# Tuning a nanobody against a TY-Chap domain

A tryptophan lies on a strand of the target, offering its broad aromatic ring in a site rich in charged side chains. The target is a TY-Chap N-terminal domain-containing protein from Intrasporangiaceae, possibly just one domain of it, and the binder is a nanobody. All structures and binding outcomes here are computational estimates, and none has been measured.

Target sequence: MTYAVELPARGPEDWAAWSASLAARIRSLGPEEDVLVSIPGVTRPHMLRQSRIFGLIPASMEDTSPWVRIRRDEEHAVAELIGSENFGGDYLLATEDEDRIDALGWRRPGNDPIEARIWSRWFPDDVPASAYLSLSDARAAADLVTRTLREVFVLTD

Starting nanobody: QLQLVETGGGLVKPGGSLRLSCVVSGFTVSLEPMAWVRQAPGKELEWVSSISQLGGSIYYEDSVKGRFTISTDNAKNTLYLQMSSLKPEDTAVYYCARVRAGPSGDYRIHWGQGTQVTVSS

The predicted pose of the binder on its target:
């Protein structure tokens, strides 16, 4: 089951309250449940399919919107963020934005052709101390997602 | 229960076409990175094609580019591999896979049982 959350293009009125609500949702996730956060009012062009037959079939171009998915994986929360076109992901990002996402603590995918072309972060990112997802890990995941959406993806005036 | 069930394999002559299907249950196919992987007799597993979450990016192994097409159908919760211009070297068991990143940069992969494709005159 996926809990869908749509943000306004400029973000929620109260980021702290939004983050606390997300943390509570993450804490309550069961196994195969996730949260999908999207910002449908923010779009960038993206090549949906590569050109085929040496350019004889043109590439398909469509708008994409940013998304973050948070899922439960046993004792971990896993945050997954739409990847940069610069490493084969689906969202057009400037290098400055990529650098900010790195600085926030997201991991880039490796070079393996089958790797998911997304940013990721595990909470905890090592062996869990307990047999269940802790409140502090749920809060840390919500905090990362909140800072990332606020600082990189929502529209600013 | 999470399940991946491949169908559509069979015997086909060189130059022929097949469409493989992978019906999934327990998750939404478009929200997961999905792949086709094959294993020819006596060979290691070979990644054939993958499709990103929400279908924004598609990758093919060089030997199948221009001949194979990966796609999803959300209404049927199904992953497809359309294969054309088949060659004897495409003979293999083809597996559907859900590919998730693991905590140390490894993969957590859920496999189907596979479907046999045999290309022979």
């Amino acid at each position: 089951m996926t809990y869908a959350v749509e943000l306004p293009a400029r973000g929620p009125e109260d980021w702290a309250a939004w983050s606390a609500s997300l943390a509570a949702r993450i804490r309550s996730l069961g196994p195969e449940e996730d949260v999908l956060v999207s910002i449908p009012g923010v779009t960038r062009p993206h090549m949906l399919r590569q050109s085929r037959i040496f350019g004889l079939i043109p590439a398909s171009m469509e708008d994409t919107s940013p998304w973050v998915r948070i899922r439960r994986d046993e004792e971990h929360a896993v945050a997954e963020l739409i990847g940069s076109e610069n490493f084969g992901g689906d969202y057009l990002l400037a290098t400055e934005d990529e650098d900010r996402i790195d600085a926030l603590g997201w991991r880039r995918p490796g070079n393996d052709p089958i790797e998911a072309r997304i940013w990721s972060r595990w909470f905890p990112d090592d062996v869990p101390a307990s047999a269940y997802l802790s409140l502090s890990d749920a809060r840390a995941a919500a905090d990362l997602v909140t800072r990332t959406l606020r600082e990189v993806f929502v529209l600013t005036d | 229960q999470l399940q991946l069930v491949e169908t559509g394999g069979g015997l086909v002559k060189p130059g022929g076409s097949l469409r493989l299907s992978c019906v999934v249950s327990g998750f939404t196919v478009s929200l997961e990175p999905m792949a086709w992987v094959r294993q020819a007799p006596g060979k290691e597993l070979e990644w054939v094609s993958s499709i990103s979450q929400l279908g924004g990016s598609i990758y093919y192994e060089d030997s199948v580019k221009g001949r194979f097409t990966i796609s999803t159908d959300n209404a049927k919760n199904t992953l497809y591999l359309q294969m054309s211009s088949l060659k004897p070297e495409d003979t293999a068991v083809y597996y559907c896979a859900r590919v998730r990143a693991g905590p140390s940069g490894d993969y957590r992969i859920h496999w189907g049982q596979g479907t046999q494709v045999t290309v022979s005159s």

That tryptophan is the target's Trp122. Numbering runs sequentially along each chain, not by an antibody scheme. Each mutant is made from, and compared with, the best design so far, called the reference.

## Ser104 to Gln

Ser104, in the binder's CDR3 loop, has no stable contact with the target. Changing it to Gln is expected to leave affinity much the same, so the reference stays. The longer amide finds no steady partner either, which suggests that this position contributes little.

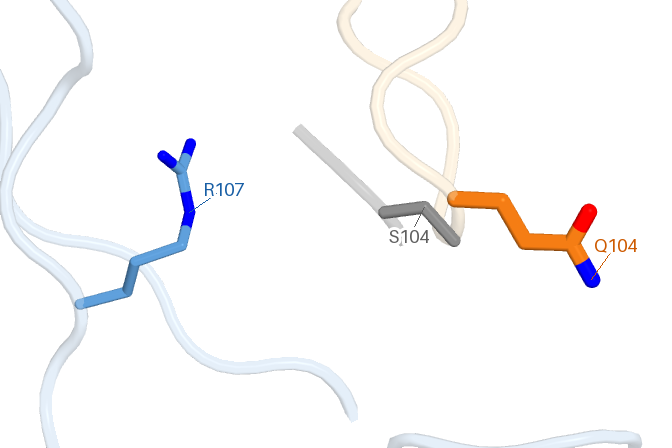
Ser104 to Gln near target Arg107, with the old side chain gray, the new one orange and the target blue. Throughout, dashed lines are the polar contacts of just the one model drawn; only those that persist from model to model count as bonds in the text.

## Pro33 to Val

Pro33 in CDR1 rests against target Ala116. Valine is expected to enhance affinity, and this mutant becomes the reference. Val33 keeps that contact, while binder Ser57 and Tyr59 gain packing against target Arg117 and Pro113, and binder Arg108 gains a salt bridge to Glu74. Removing proline's backbone constraint may let the loops settle better.

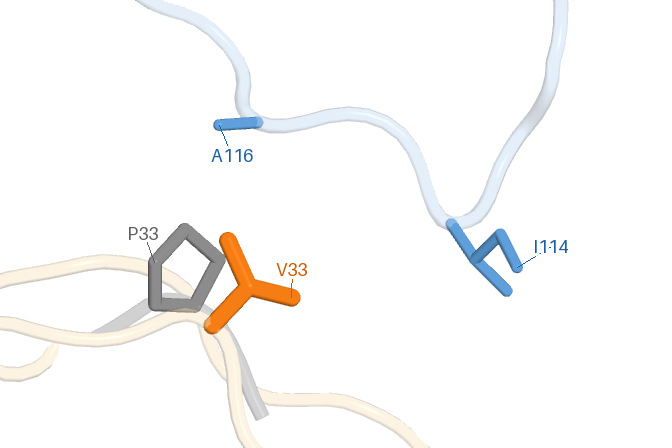
Pro33 to Val beside target Ile114 and Ala116.

## Leu54 to Arg

Leu54 in CDR2 lies against target Trp67. With arginine, predicted affinity hardly moves, and leucine stays. Arg54 meets the same ring, probably because its long hydrocarbon stem can stand in for leucine.

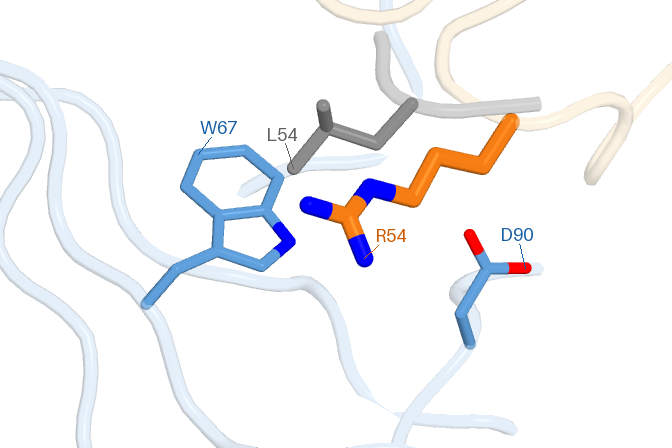
Leu54 to Arg with target Trp67 and Asp90.

## Ser57 to Gly

Ser57 in CDR2 hydrogen-bonds to the backbone of target Gly88 and leans on Arg117. Removing its side chain has no clear effect on expected affinity, so serine is retained. Glycine only grazes target Gly88 and Asp90, but a new hydrogen bond from binder Ser52 to the Arg117 backbone may compensate.

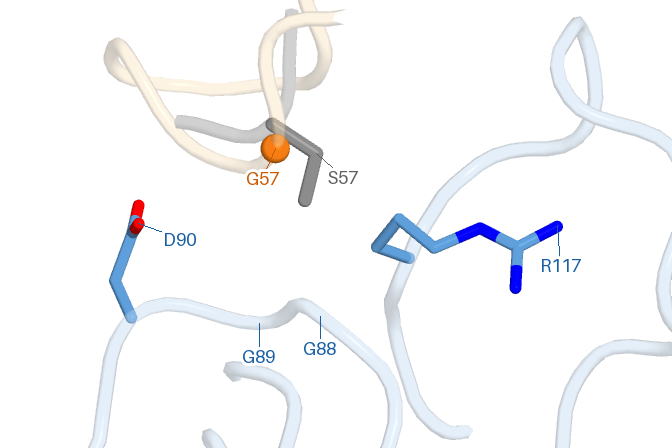
Ser57 to Gly near target Gly88, Gly89, Asp90 and Arg117.

## Glu32 to Ile

The binder's Glu32, in CDR1, forms a salt bridge with target Arg69. Isoleucine is expected to reduce affinity sharply and is discarded. The mutant cannot be placed reliably on the target, so its contacts are unknown. A hydrocarbon side chain would presumably leave Arg69 without its countercharge.

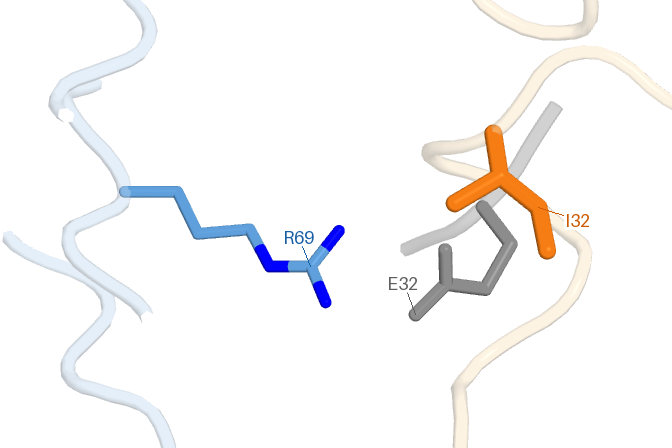
Binder Glu32 to Ile with target Arg69.

## Tyr59 to Arg

Tyr59 in CDR2 covers target Pro113 and Ile114. The arginine mutant is predicted to bind about as well, leaving the reference unchanged. Arg59 still touches Pro113 but brings its positive charge near target Arg117. New packing by binder Trp47 and Val99 on the same target loop may offset that repulsion.

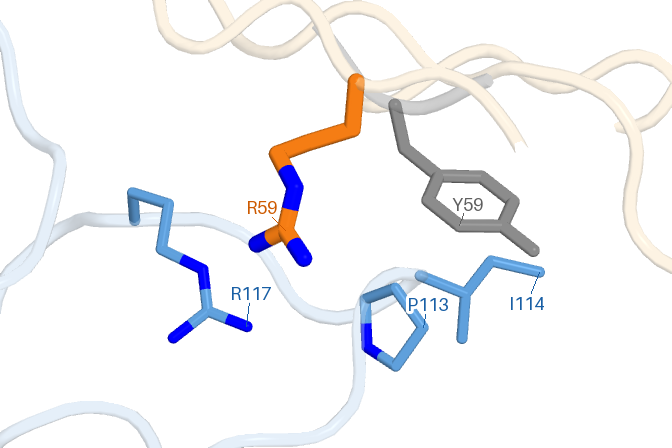
Tyr59 to Arg beside target Pro113, Ile114 and Arg117.

## Tyr59 to Phe

Phenylalanine removes only the hydroxyl from the binder ring that meets target Pro113 and Ile114. Expected affinity holds steady, and tyrosine stays. Phe59 keeps the Pro113 contact, as all three residues tried here do, so packing seems to matter more than the hydroxyl.

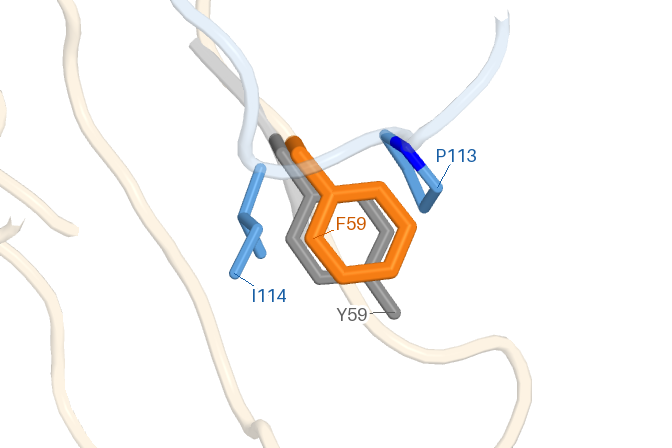
Tyr59 to Phe beside target Pro113 and Ile114.

## Val33 to Pro and Ala101 to Pro

Binder Val33, against target Ala116, reverts to proline. Ala101 in CDR3, which brushes target Arg71, Asp73 and Trp122, also becomes proline. Together they are expected to reduce affinity, and neither is kept. Pro33 still meets Ala116 and Pro101 makes only faint contacts, while binder Ser57 loses its packing on Arg117. Undoing the earlier gain could explain the decline, so the effect of Pro101 is unresolved.

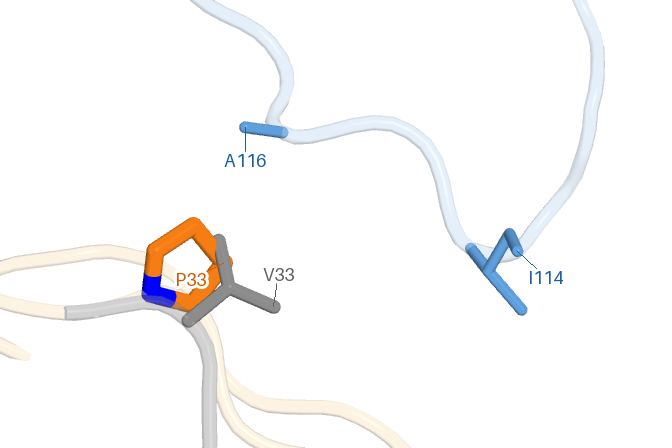
Val33 to Pro with target Ile114 and Ala116.

## Gly26 to Trp

Gly26 in CDR1 is only just in reach of the target's own Glu32. Tryptophan makes little difference to predicted affinity and is not adopted. The large ring gains no firmer contact, suggesting that it sits outside the working interface.

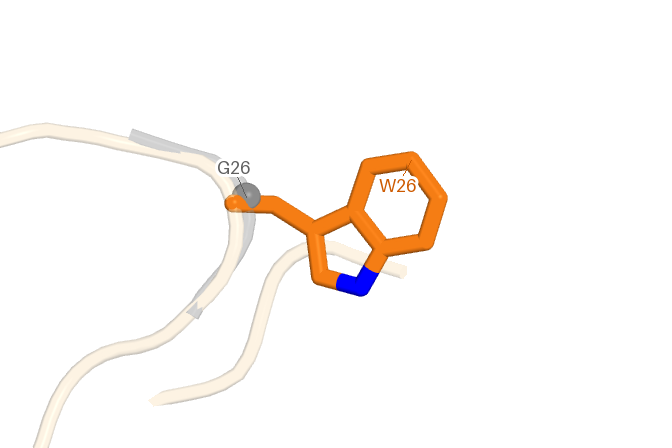
Gly26 to Trp, with no target residue close enough to draw.

## Arg100 to Tyr

Arg100 in CDR3 forms a salt bridge with target Glu32 and lies along Arg71, close to the positive charges of both Arg71 and Arg69. Tyrosine lowers the expected affinity, so arginine stays. The binder shifts, Tyr100 merely skims target Arg71 and Asp73, and binder Arg108 loses its bridge to Asp73. Arginine's pairing and packing apparently outweigh the nearby repulsion.

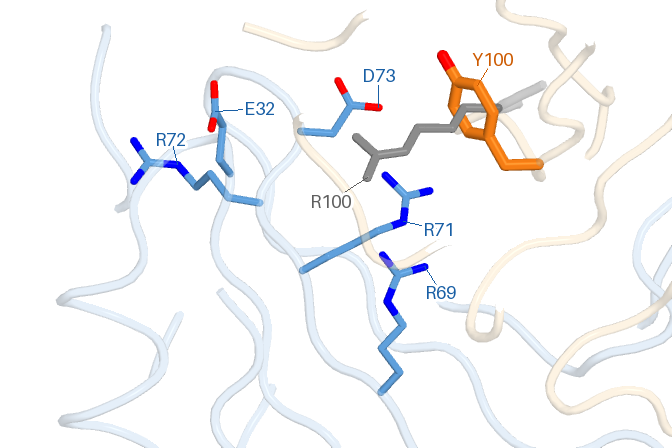
Arg100 to Tyr among target Glu32, Arg69, Arg71, Arg72 and Asp73.

## Tyr107 to Asn

Tyr107 in CDR3 hydrogen-bonds to target Asp112 and presses against it and Ile114. Asparagine is expected to leave affinity roughly level, and the reference stands. The shorter side chain scarcely reaches that loop, and the binder shifts. New contacts from binder Trp47 to target Pro113 and from binder Gly56 to His46 may make up the difference.

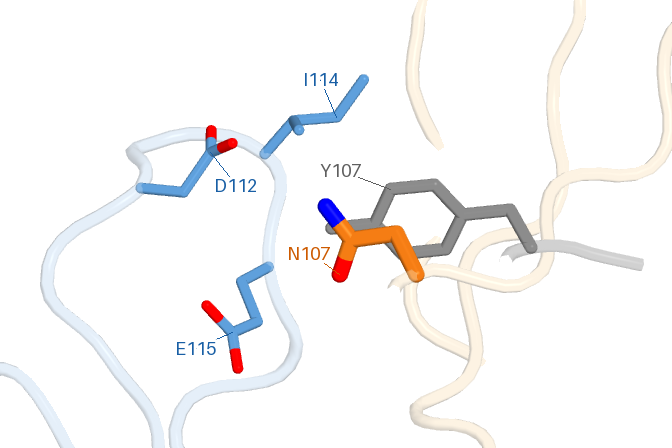
Tyr107 to Asn near target Asp112, Ile114 and Glu115.

## Gly102 to Leu

Gly102 in CDR3 makes glancing contact with target Trp122. Predicted affinity rises with leucine, which is carried forward. Leu102 itself only brushes target Arg107 and Trp122, but its neighbors engage: Ala101 now packs against Trp122, and the Pro103 backbone hydrogen-bonds to Arg107. Replacing a flexible glycine may favor a loop shape that fits this patch.

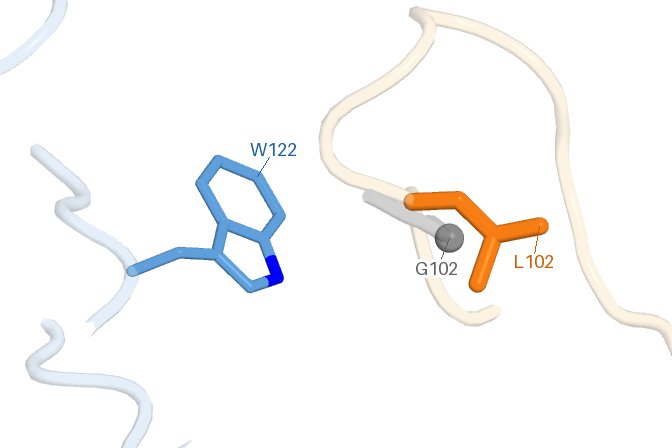
Gly102 to Leu beside target Trp122.

## Glu32 to Lys

Lysine reverses the charge of binder Glu32, which pairs with target Arg69 but also lies near the target's negative Glu32. A large loss of affinity is predicted, and glutamate stays. No dependable model of the complex emerges. Since both a neutral and a positive replacement fare badly, the attraction to Arg69 probably anchors the binder.

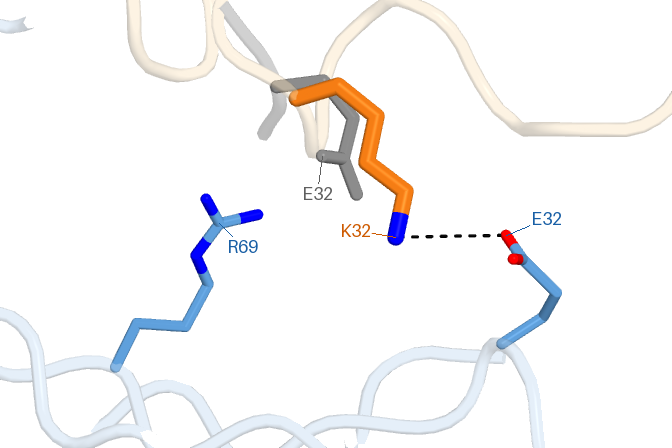
Binder Glu32 to Lys with target Glu32 and Arg69.

## Gly55 to Ala and Ala101 to Ser

Gly55 in CDR2, with no lasting target contact, becomes alanine, while binder Ala101, against target Trp122, becomes serine. The pair is expected to enhance affinity, and both enter the reference. Ala55 sets its methyl group against target Ala116 and Ser101 remains on Trp122, although binder Gln53 loses its contacts with target Trp67 and Glu80. The added packing is a plausible cause, but neither mutation is tested alone.

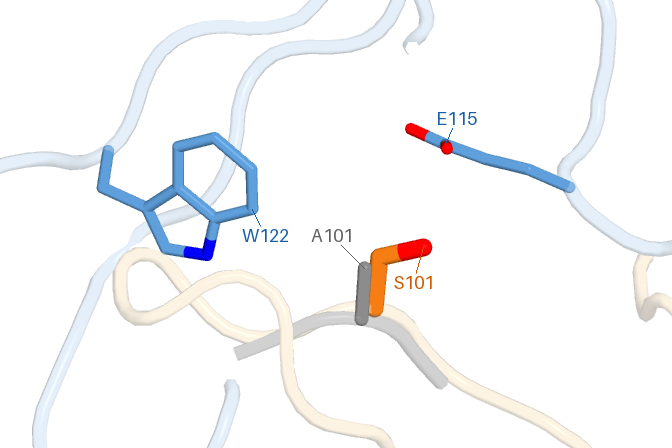
Ala101 to Ser near target Glu115 and Trp122.

## Gly56 to Leu and Pro103 to Gly

Gly56 in CDR2, lightly touching target Asp90, becomes leucine. Binder Pro103, which rests on target His76 and Trp122 and bonds through its backbone to Arg107, becomes glycine. Expected affinity falls steeply, and both are dropped. Leu56 gains packing and a backbone hydrogen bond with Asp90, but Gly103 holds no steady contact. Losing proline's ring and rigidity may be the cost, though Leu56 could share the blame.

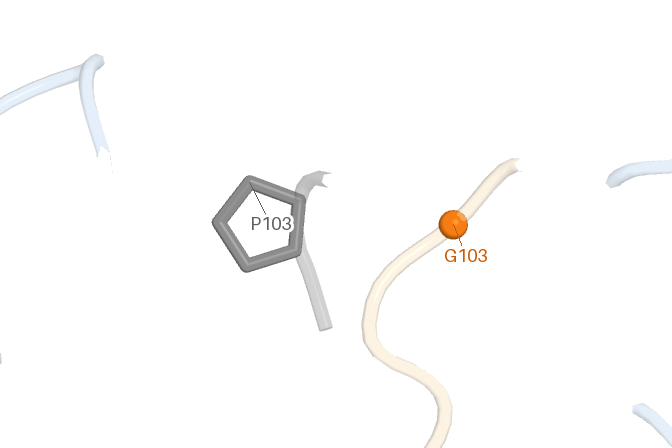
Pro103 to Gly, with the old binder laid onto the new pose and no target residue close enough to draw.

## Arg108 to Tyr

Arg108 in CDR3 forms salt bridges with target Asp73 and Glu75. Tyrosine is expected to reduce affinity greatly, so arginine remains. Tyr108 finds no stable partner, most likely because a neutral ring cannot replace a flexible positive group at this acidic patch.

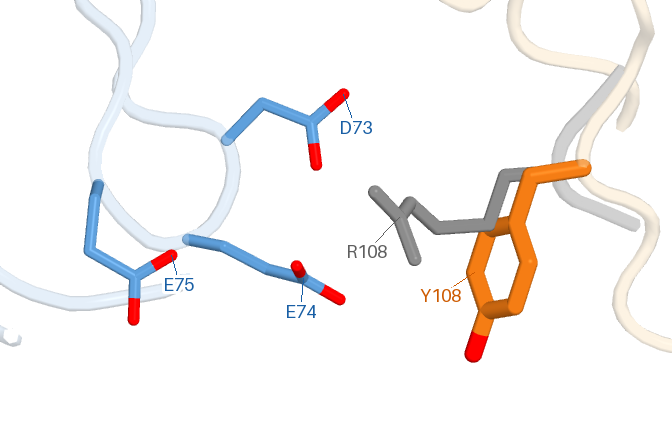
Arg108 to Tyr with target Asp73, Glu74 and Glu75.

## Ser101 to Gly

Binder Ser101 sits against target Trp122. With glycine, predicted affinity is far lower, and serine is kept. Gly101 hardly reaches the ring, and binder Pro103 loses its hydrogen bond to target Arg107. A small side chain here, whether alanine or serine, appears both to supply packing and to steady the loop.

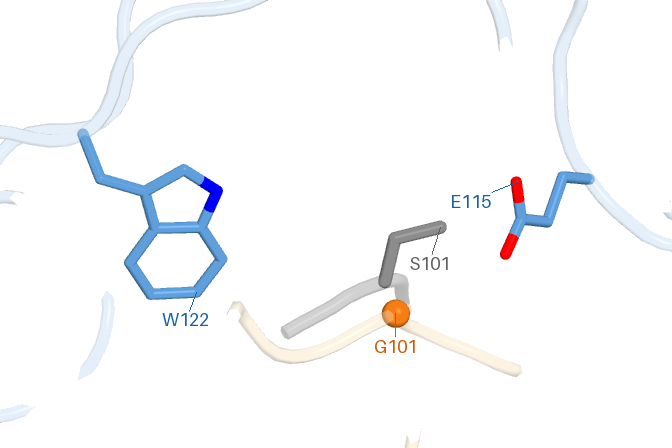
Ser101 to Gly near target Glu115 and Trp122.

## The resulting design

The best design carries Pro33 to Val, Gly55 to Ala, Ala101 to Ser and Gly102 to Leu. Its interface is modelled with confidence, and its affinity is expected to be far higher than that of the starting nanobody.

Final nanobody: QLQLVETGGGLVKPGGSLRLSCVVSGFTVSLEVMAWVRQAPGKELEWVSSISQLAGSIYYEDSVKGRFTISTDNAKNTLYLQMSSLKPEDTAVYYCARVRSLPSGDYRIHWGQGTQVTVSS

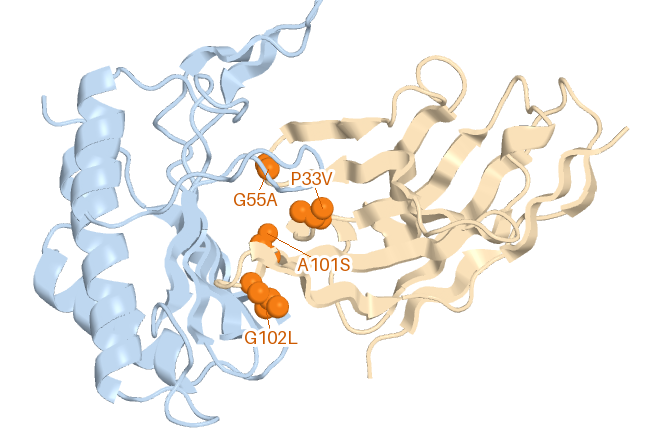
The final complex, with the target pale blue, the binder pale orange and the side chains that differ from the start as orange spheres.

## What this target wants from a binder

The predictions favor matched charges: an acidic side chain at binder position 32 for target Arg69, arginine at 108 for target Asp73 and Glu75, and arginine at 100 for target Glu32.

They also favor a well-shaped CDR3 against target Trp122, with a small side chain at 101, leucine rather than glycine at 102, and probably proline at 103. Near target Ala116, valine is preferred to proline at binder position 33, and alanine at 55 is favored in combination with Ser101.

Binder positions 26, 54, 57, 59, 104 and 107 tolerate the replacements tried, with no predicted gain. The changes to avoid are removing the charge at 32, 100 or 108, reversing it at 32, and placing glycine in the stretch from 101 to 103.